The target was a DUF6705 domain-containing protein from Flavobacteriaceae.

Target sequence: MKNIIYINLLVIGLTLSCKAQSPIVSLDAPTTTPSGAYLKDLNNELDKFEGTWIFTEGTITFTITLEKKEMVYDGFKYYSDELFGAYSYTTNGVEIVNTFPLITETETDLDNTNIGGNYIIPNNLYVACDDCAPDERRVKLYFSDPERPYLSVSTVLRYIQDGNVPGQDEQITATIFPHGGMLPDENSPSTIRVPYGEYLMVKE

Starting minibinder sequence: MRPEILVVILNKKTVLGPDRYILDVDGEDGEFSQLEFTRDGDTYRAKNLNSGAEYEVTAEAFDSLKKIPNRVPKLVLPVTRLN

Modelled complex:
Amino acid sequence: MKNIIYINLLVIGLTLSCKAQSPIVSLDAPTTTPSGAYLKDLNNELDKFEGTWIFTEGTITFTITLEKKEMVYDGFKYYSDELFGAYSYTTNGVEIVNTFPLITETETDLDNTNIGGNYIIPNNLYVACDDCAPDERRVKLYFSDPERPYLSVSTVLRYIQDGNVPGQDEQITATIFPHGGMLPDENSPSTIRVPYGEYLMVKE
Amino acid sequence: MRPEILVVILNKKTVLGPDRYILDVDGEDGEFSQLEFTRDGDTYRAKNLNSGAEYEVTAEAFDSLKKIPNRVPKLVLPVTRLN
């Protein structure tokens, strides 16, 4: 008699849980996706960019650290998978910018990250890439200078070399490029403090 | 003046004041734009700073900007095209 009651309560609980579950769809789901949906990185395309990546050239050190956070609520409609992180840029022994101290451990506080996102570029056309295969998939992140927030900048990540090959480091490129932005006044800096361009980065 | 639905990926929300927001967005084709949202009294406007397209938005849509995070994978905005 008790086992039948527990089975019935379990079945009721499962059905209520199913009704509470929102659909799980890809990051690029259509406009008809219902509120509360989980836009998931179904192919783990963000995972390979996790970690600490370092570019060195002469006295320059440029460091990016990325972490995939799953099921992040946007405070509005959707849950999604997203890369979050920080970066630093040092030249001639001087730290020019460092966003690591700006990160806070808040559930939805995206204002404290200066690199992150989840946009998958599905081809070599948008953000043109002459040496990409036509169907090469890339990740586009926002990239900001916290002292120059009026500048709109992105970084595109390409996965270059697998770390599972003996004798080879894991490598990505991060290409940093501007979209523009309106200067608050004529004396405001017009570029971020990290130079634009392509950085071949090695996993720490 | 015609109704339109903007569907964008929000990459960054910049708050310039209680009545002014700039949204860095990618369109469905991946093309980047900045959308400036402004309030003047009871009038709520959006302007695509890259294309020059101008819109009127509802008070509800404008007020929702206070609540949305800086990054949203899909932001759907009903608007009225002015030009």
């Amino acid at each position: 008699m008790k086992n039948i009651i527990y089975i019935n309560l379990l079945v009721i609980g499962l059905t209520l849980s199913c009704k509470a579950q929102s659909p799980i769809v890809s990051l690029d789901a259509p406009t008809t996706t219902p509120s509360g949906a989980y836009l998931k990185d179904l192919n783990n395309e963000l995972d390979k960019f996790e970690g600490t990546w370092i570019f060195t050239e002469g006295t320059i050190t440029f460091t990016i650290t990325l972490e995939k956070k799953e099921m992040v609520y946007d405070g509005f409609k959707y849950y999604s998978d997203e890369l979050f992180g920080a970066y630093s840029y040092t030249t001639n022994g001087v730290e020019i910018v460092n966003t690591f101290p700006l990160i806070t451990e808040t559930e939805t506080d995206l204002d404290n990250t200066n690199i992150g996102g989840n946009y998958i570029i599905p081809n070599n056309l948008y953000v043109a890439c002459d040496d990409c295969a036509p169907d090469e998939r890339r990740v586009k992140l926002y990239f900001s200078d916290p002292e120059r927030p009026y500048l709109s900048v992105s970084t595109v990540l390409r996965y270059i070399q697998d770390g599972n090959v003996p004798g080879q480091d894991e490598q990505i490129t991060a290409t940093i490029f501007p979209h523009g932005g309106m200067l608050p006044d004529e004396n405001s800096p017009s570029t971020i403090r990290v130079p634009y361009g392509e950085y071949l980065m090695v996993k720490e | 003046m015609r109704p339109e639905i903007l569907v964008v990926i929000l990459n960054k929300k910049t708050v310039l004041g209680p009545d002014r927001y700039i949204l860095d967005v990618d369109g469905e084709d991946g093309e980047f734009s900045q959308l400036e949202f402004t309030r003047d009294g009871d009038t709520y406007r959006a302007k695509n700073l890259n294309s020059g397209a101008e819109y009127e938005v509802t008070a509800e849509a404008f007020d929702s900007l206070k609540k949305i995070p800086n990054r949203v994978p899909k932001l759907v905005l009903p608007v009225t095209r002015l030009n």

All structures and binding effects here were predicted by evaluating computer-built interfaces, and none was measured.

The first trial was D24R+K74G. Binder D24 had hydrogen-bonded to target S152, while binder K74, on strand 6, had hydrogen-bonded to the backbone of target A29 and lain against Y78. In this variant, the predicted interaction with the target was greatly weakened. No reliable binding pose emerged. Reversing one charge and deleting a long side chain could each have been costly, and the starting design remained the baseline.

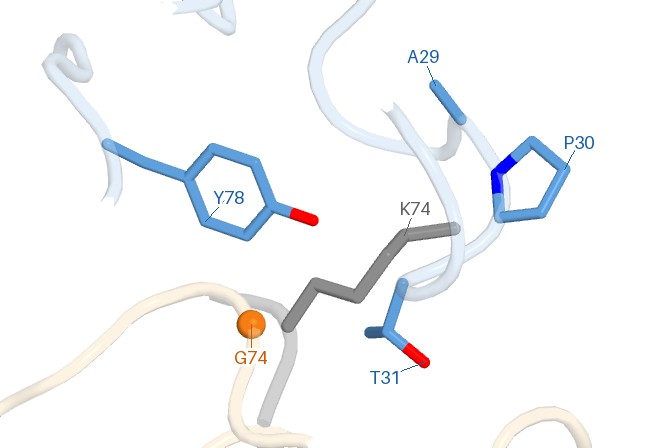
K74G near target A29, P30, T31 and Y78, with the old side chain gray, the new one orange and target residues blue. These views use one predicted model apiece and draw its polar contacts as dashes; a bond that most other predictions lack is treated as absent in the text.

Next came Q34K+R71G. Binder Q34 had only grazed target M182, whereas the loop residue R71 had packed against target Y142 and hydrogen-bonded to the backbone of L110. My guess from the modeling was that the pair weakened binding severely. The complex could not be placed with confidence. Losing the arginine's contacts and loosening the loop with glycine seemed the likelier cause, though neither change was tested alone.

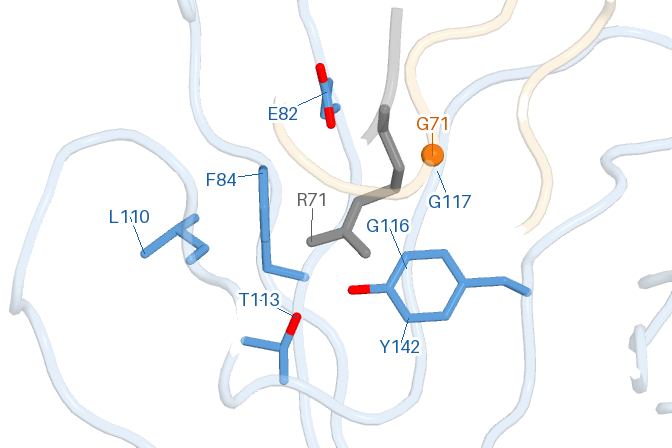
R71G with target F84, L110, G116 and Y142.

D24P+Q34E revisited the binder's hydrogen bond to target S152 and its marginal contact with M182. The variant's predicted binding underperformed the baseline. Again there was no dependable pose. Proline lacks a backbone NH and may have distorted strand 2, besides giving up the hydrogen bond.

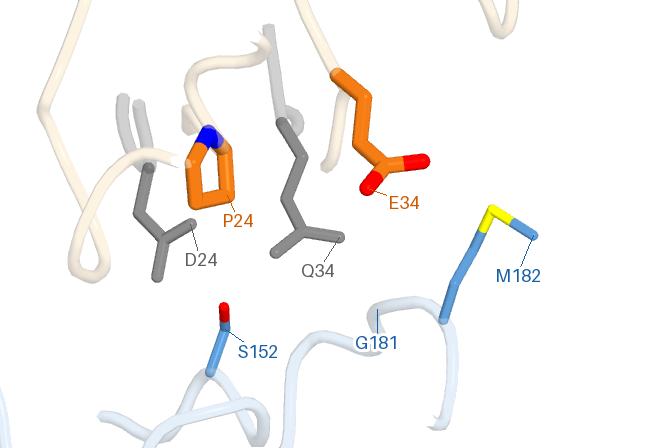
Q34E and D24P with target S152, G181 and M182.

R71V+P73R replaced the binder arginine that reached target L110 and Y142, along with a strand 6 proline that brushed target N118. Modeling suggested that the binder gained a great deal of affinity. The pose shifted: V71 settled against target G116 and G117, and R73 lay along target D74 and formed a salt bridge with E82. Binder I9 picked up target Y126 and binder N11 reached K140 and H179, although binder L75 left target F76. Removing proline may have freed the strand to fit while arginine met an acidic patch. This became the baseline.

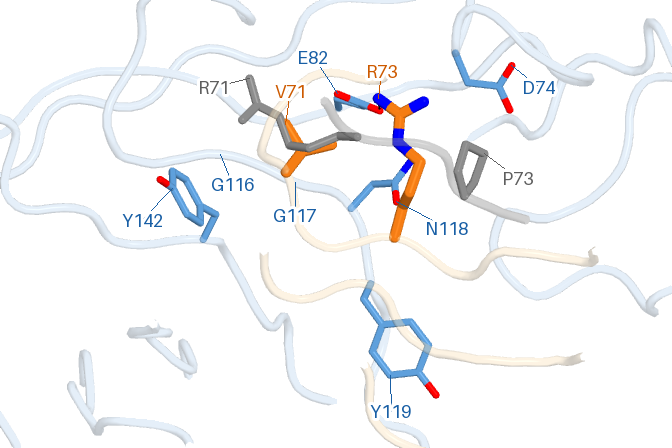
R71V and P73R with target D74, E82, G116 and G117.

The following trial was N11K+F32L+R73I+L77A. Binder N11 had hydrogen-bonded to target K140, N11 and F32 had both touched target H179, R73 had held the E82 salt bridge, and L77 had skimmed target F76. Engineered into the baseline, the set was predicted to loosen binding sharply. It gave no trustworthy pose. Putting lysine beside target K140 and removing the partner of E82 were both plausible liabilities.

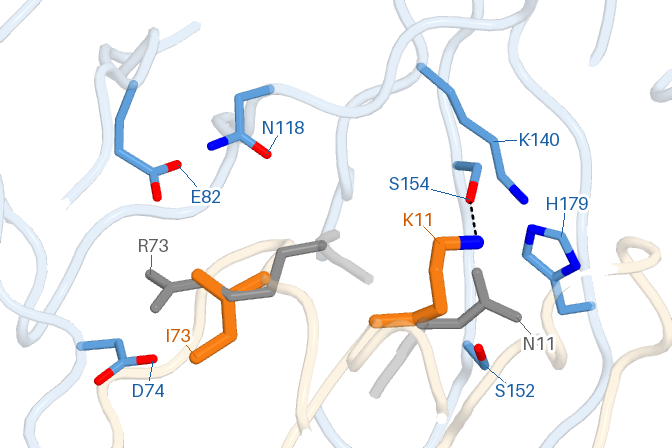
N11K and R73I with target D74, E82, K140 and H179.

In N70T+P78D, the binder's loop asparagine had rested on target Y142, and its strand 6 proline had made no lasting contact. When the pair was introduced, computed binding improved. T70 kept Y142 and added a hydrogen bond from its backbone to target D111, while D78 formed a salt bridge with target K77. Binder V72 also gained a backbone hydrogen bond with target G116, and binder L75 regained F76. Tighter backbone pairing or the new charge pair could have explained the gain. Both substitutions were carried forward.

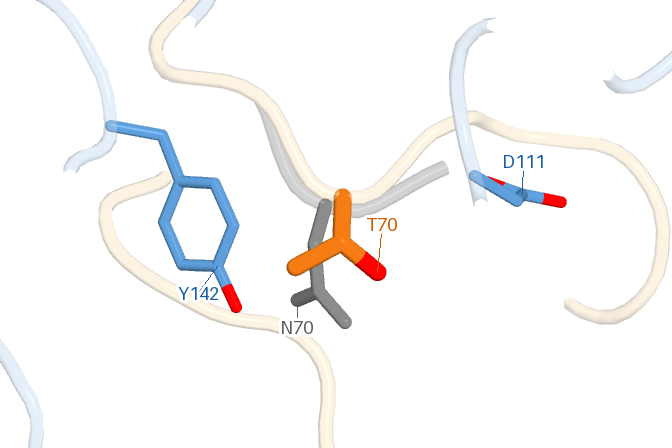
N70T with target D111 and Y142.

I9F+V76D altered two hydrophobic strand residues: binder I9 had packed on target Y119 and Y126, and binder V76 on target K77 and Y78. The modeled interaction was much weaker in this variant. F9 kept only Y119. D76 hydrogen-bonded to target K77 and Y78, but binder L65 lost target F76. The new polar contacts apparently did not repay the lost packing and the cost of partly burying a carboxylate.

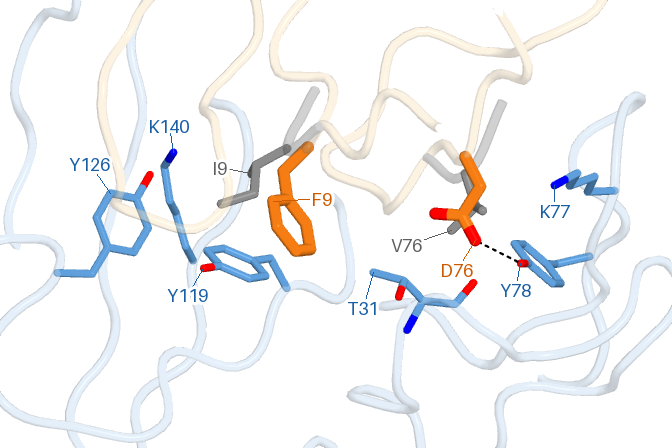
V76D and I9F with target K77, Y78, Y119 and Y126.

Then came F32W+A61F+L65F+R73N. Binder F32 had lightly touched target H179, helix residues A61 and L65 had packed on target F76, and R73 had engaged target D74 and E82. My guess from the prediction was that these substitutions weakened binding. W32 covered target H179 and G180, and F61 stayed on F76, but F65 lost steady contact. N73 moved to target N118 and Y119, and binder V72 lost its bond to target G116. Larger rings seemingly could not make up for these losses.

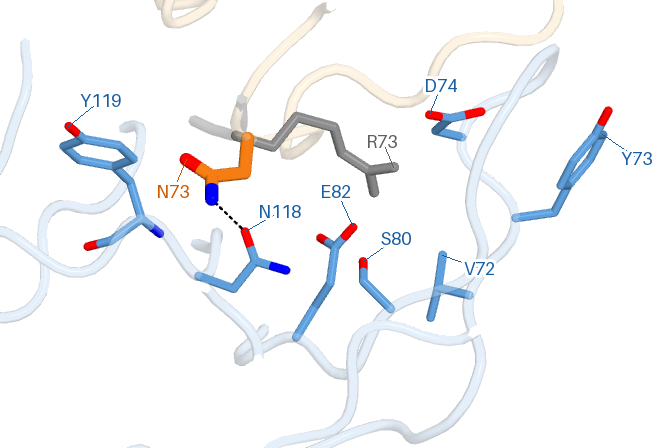
R73N with target D74, E82, N118 and Y119.

I9V+L75Q changed the binder isoleucine against target Y119 and Y126 and the leucine on target F76. This variant's computed binding fell far below the baseline's. V9 no longer reached Y126, Q75 scarcely met target D74 and F76, and binder L65 came off F76 too. A shorter side chain and a more polar one probably thinned the packing at two aromatic patches.

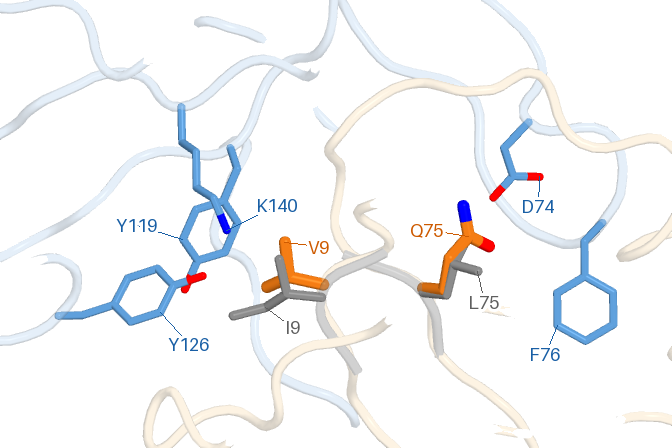
I9V and L75Q with target F76, Y119 and Y126.

D26Y+V72W involved two well-connected binder residues. D26 had hydrogen-bonded to target Y126 and formed a salt bridge with K140. V72 had paired its backbone with target G116 and N118, its side chain lying against K140, L141 and Y142. Modeling suggested a large loss of affinity. No convincing pose was found. Tyrosine could not supply the negative charge, and tryptophan was probably too bulky for the site at 72.

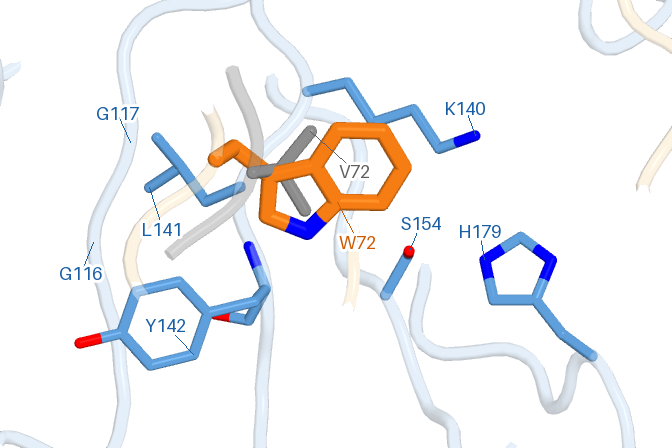
V72W with target G116, K140, L141 and Y142.

S51T+V72E combined a change to that same valine with one at a binder loop serine that had no steady contact. Built into the baseline, the pair loosened predicted binding. T51 also stayed clear of the target. E72 gained a salt bridge with target K140 and a hydrogen bond to S154, but kept backbone pairing only with N118. Accommodating a longer, charged side chain may have cost more than those bonds returned.

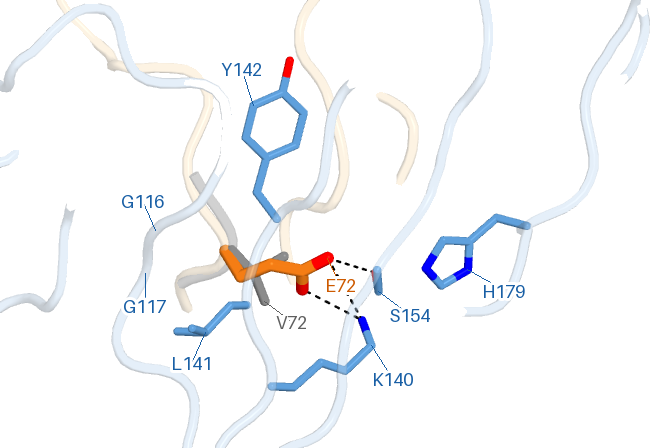
V72E with target G116, K140, Y142 and S154.

M1G+V72T changed the binder's first residue, which lay off the interface, and again the valine against target K140, L141 and Y142. With these introduced, modeled binding improved. G1 made no lasting contact. T72 preserved both backbone pairings, packed on K140 and L141, and hydrogen-bonded to the backbone of Y142. Threonine has nearly valine's shape, so it plausibly added a polar bond without crowding, although M1G was not tested separately. This became the baseline.

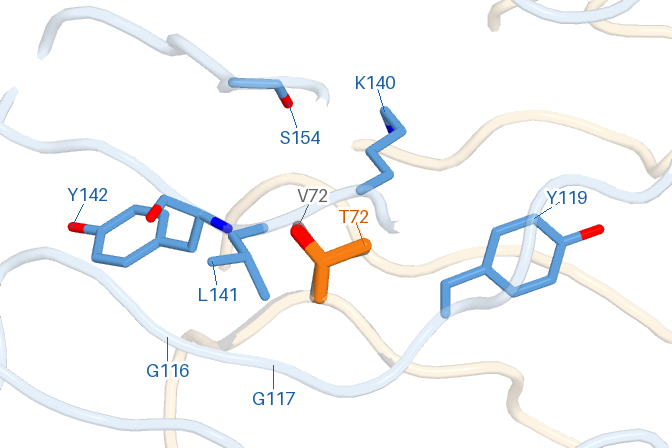
V72T with target G116, K140, L141 and Y142.

T70R+R73Y replaced the binder threonine on target Y142 and the arginine paired with target E82. The predicted interaction was greatly weakened. R70 made only glancing contact with target D111, Y142 and P149. Y73 hydrogen-bonded to E82 but could not offer a salt bridge, and binder T72 lost its pairing with target G116. The neutral ring was probably a poor substitute beside that acid, though the change at 70 may have shared the blame.

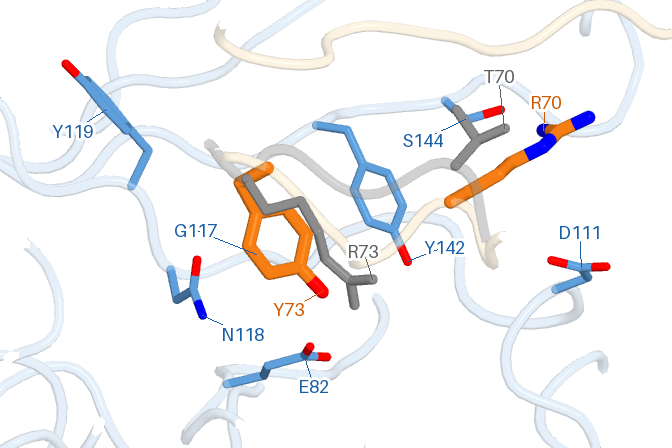
R73Y and T70R with target E82, D111 and Y142.

Next was V71L+V76Q+L77V+D78A. Binder V71 had sat on target G116 and G117, V76 had contacted target T31, K77 and Y78, L77 had grazed target F76, and D78 had paired with target K77. My reading of the models was that the combination strengthened binding. L71 reached target F84, L110 and T113 as well as G116. Q76 hydrogen-bonded to the backbone of target A29, V77 packed on F76, and binder K74 gained a salt bridge with target D28. A78 gave up the K77 bridge, which thus appeared dispensable. Fuller hydrophobic packing at 71 was one plausible contributor, and all four substitutions entered the baseline.

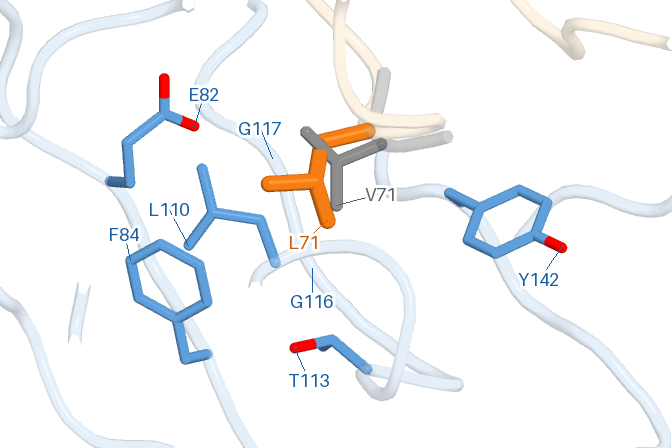
V71L with target F84, L110, T113 and G116.

T70N+L71R+T72V+Q76V restored four starting residues. Binder T70 had touched target Y142, L71 the patch around F84 and L110, T72 the backbone of Y142, and Q76 target A29 and T31. The variant's predicted binding roughly paralleled the baseline, which was retained. N70 and V72 packed on Y142, and V76 on T31. R71 formed salt bridges with target E82 and D111 and hydrogen-bonded to the L110 backbone. These may have offset the lost leucine packing and the lost bridge between binder K74 and target D28.

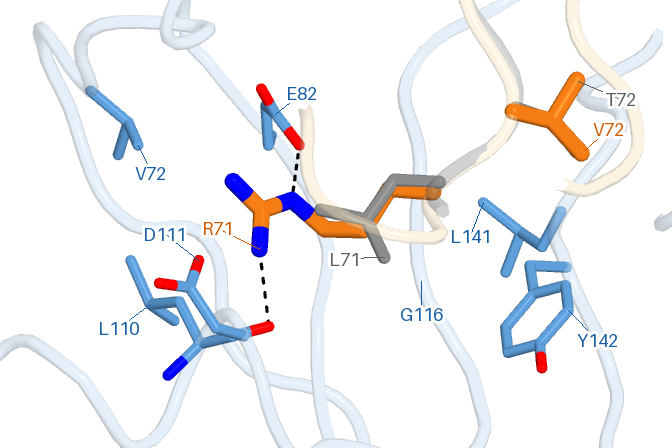
T72V and L71R with target E82, L110, D111 and Y142.

L65N+V77F changed two binder residues that both packed on target F76, one from the helix and one from strand 6. Modeling suggested that the binder lost much of its affinity. Neither new residue held a steady contact, and binder L71 slipped from target T113. Asparagine was probably too polar for the ring, and phenylalanine may have been too large to take valine's place.

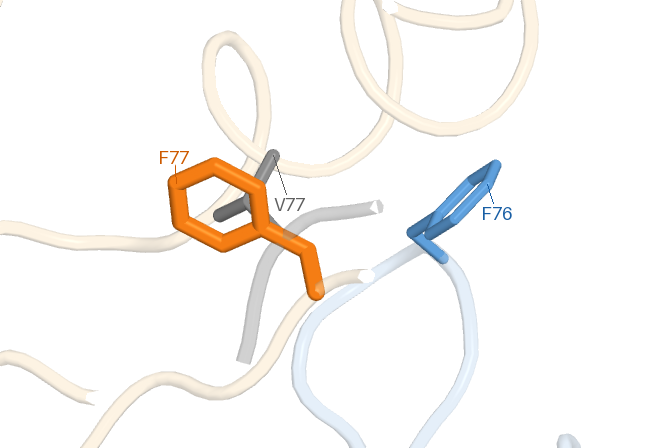
V77F with target F76.

In S64T+L71T, the binder's helix serine had touched target F76, and its leucine had covered target F84, L110, T113 and G116. Engineered into the baseline, the pair loosened computed binding. T64 stayed on F76. T71 touched target E82 and hydrogen-bonded to the backbones of G116 and G117, while binder T72 lost its own bond to G116. Threonine seemed too short to replace leucine's packing, and may have competed with its neighbor for the target backbone.

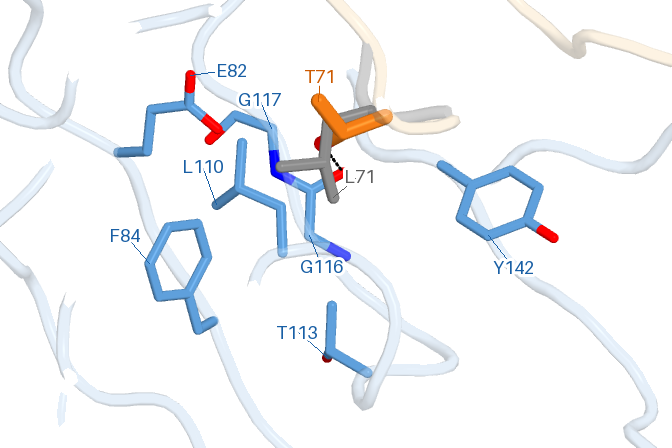
L71T with target E82, F84, L110, G116 and G117.

I68R+P69Q altered the binder loop where I68 had packed on target F76 and P69 on target L110. When these were introduced, predicted binding declined steeply. R68 formed a salt bridge with target D74, and Q69 only skimmed target Y73, D74 and D111. Binder L65 lost F76 and binder T70 lost Y142. Trading nonpolar contacts for flexible polar side chains probably unsettled the loop.

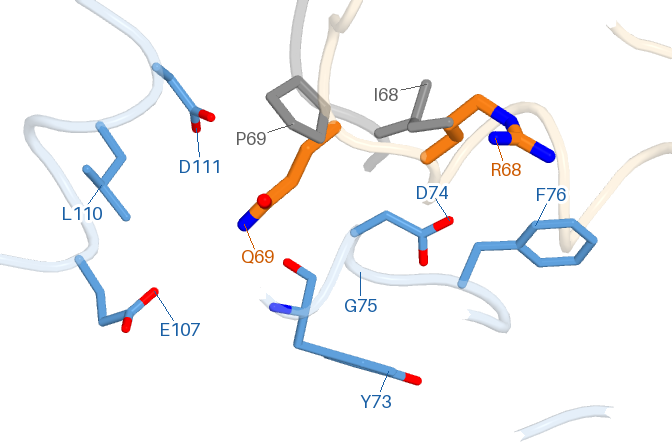
P69Q and I68R with target D74, F76, L110 and D111.

The best design overall was the baseline set by V71L+V76Q+L77V+D78A. It differed from the start by M1G+N70T+R71L+V72T+P73R+V76Q+L77V+P78A, had a confidently modeled interface, and was predicted to bind far better.

Final sequence: GRPEILVVILNKKTVLGPDRYILDVDGEDGEFSQLEFTRDGDTYRAKNLNSGAEYEVTAEAFDSLKKIPTLTRKLQVAVTRLN

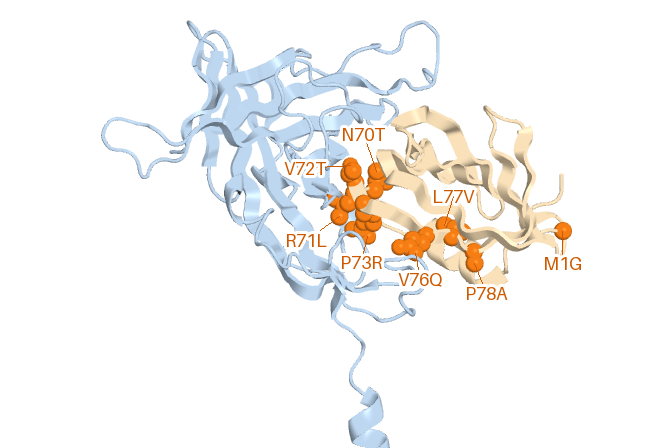
The final complex, with the target pale blue, the binder pale orange and side chains that differ from the start as orange spheres.

The predictions favored an interface centered on binder positions 71 to 73, though grouped substitutions left individual contributions uncertain. Position 72 suited a small branched residue, threonine or valine, with its backbone paired to target G116 and N118. Position 73 suited arginine against target E82. At 71, leucine covered target F84 and L110, while arginine reaching the nearby acids was comparable in one combination.

Around this center, the models favored aliphatic residues at binder 65, 68, 75 and 77 near target F76, proline at 69 against L110, and isoleucine at 9 spanning Y119 and Y126. Binder D26 and N11 complemented target K140, and binder K74 paired with target D28. The changes to avoid were bulk or charge at 72, loss of the positive charge at 73, and polar replacements around target F76. New salt bridges did not rescue variants that gave up hydrophobic packing around that ring or backbone pairing with target G116.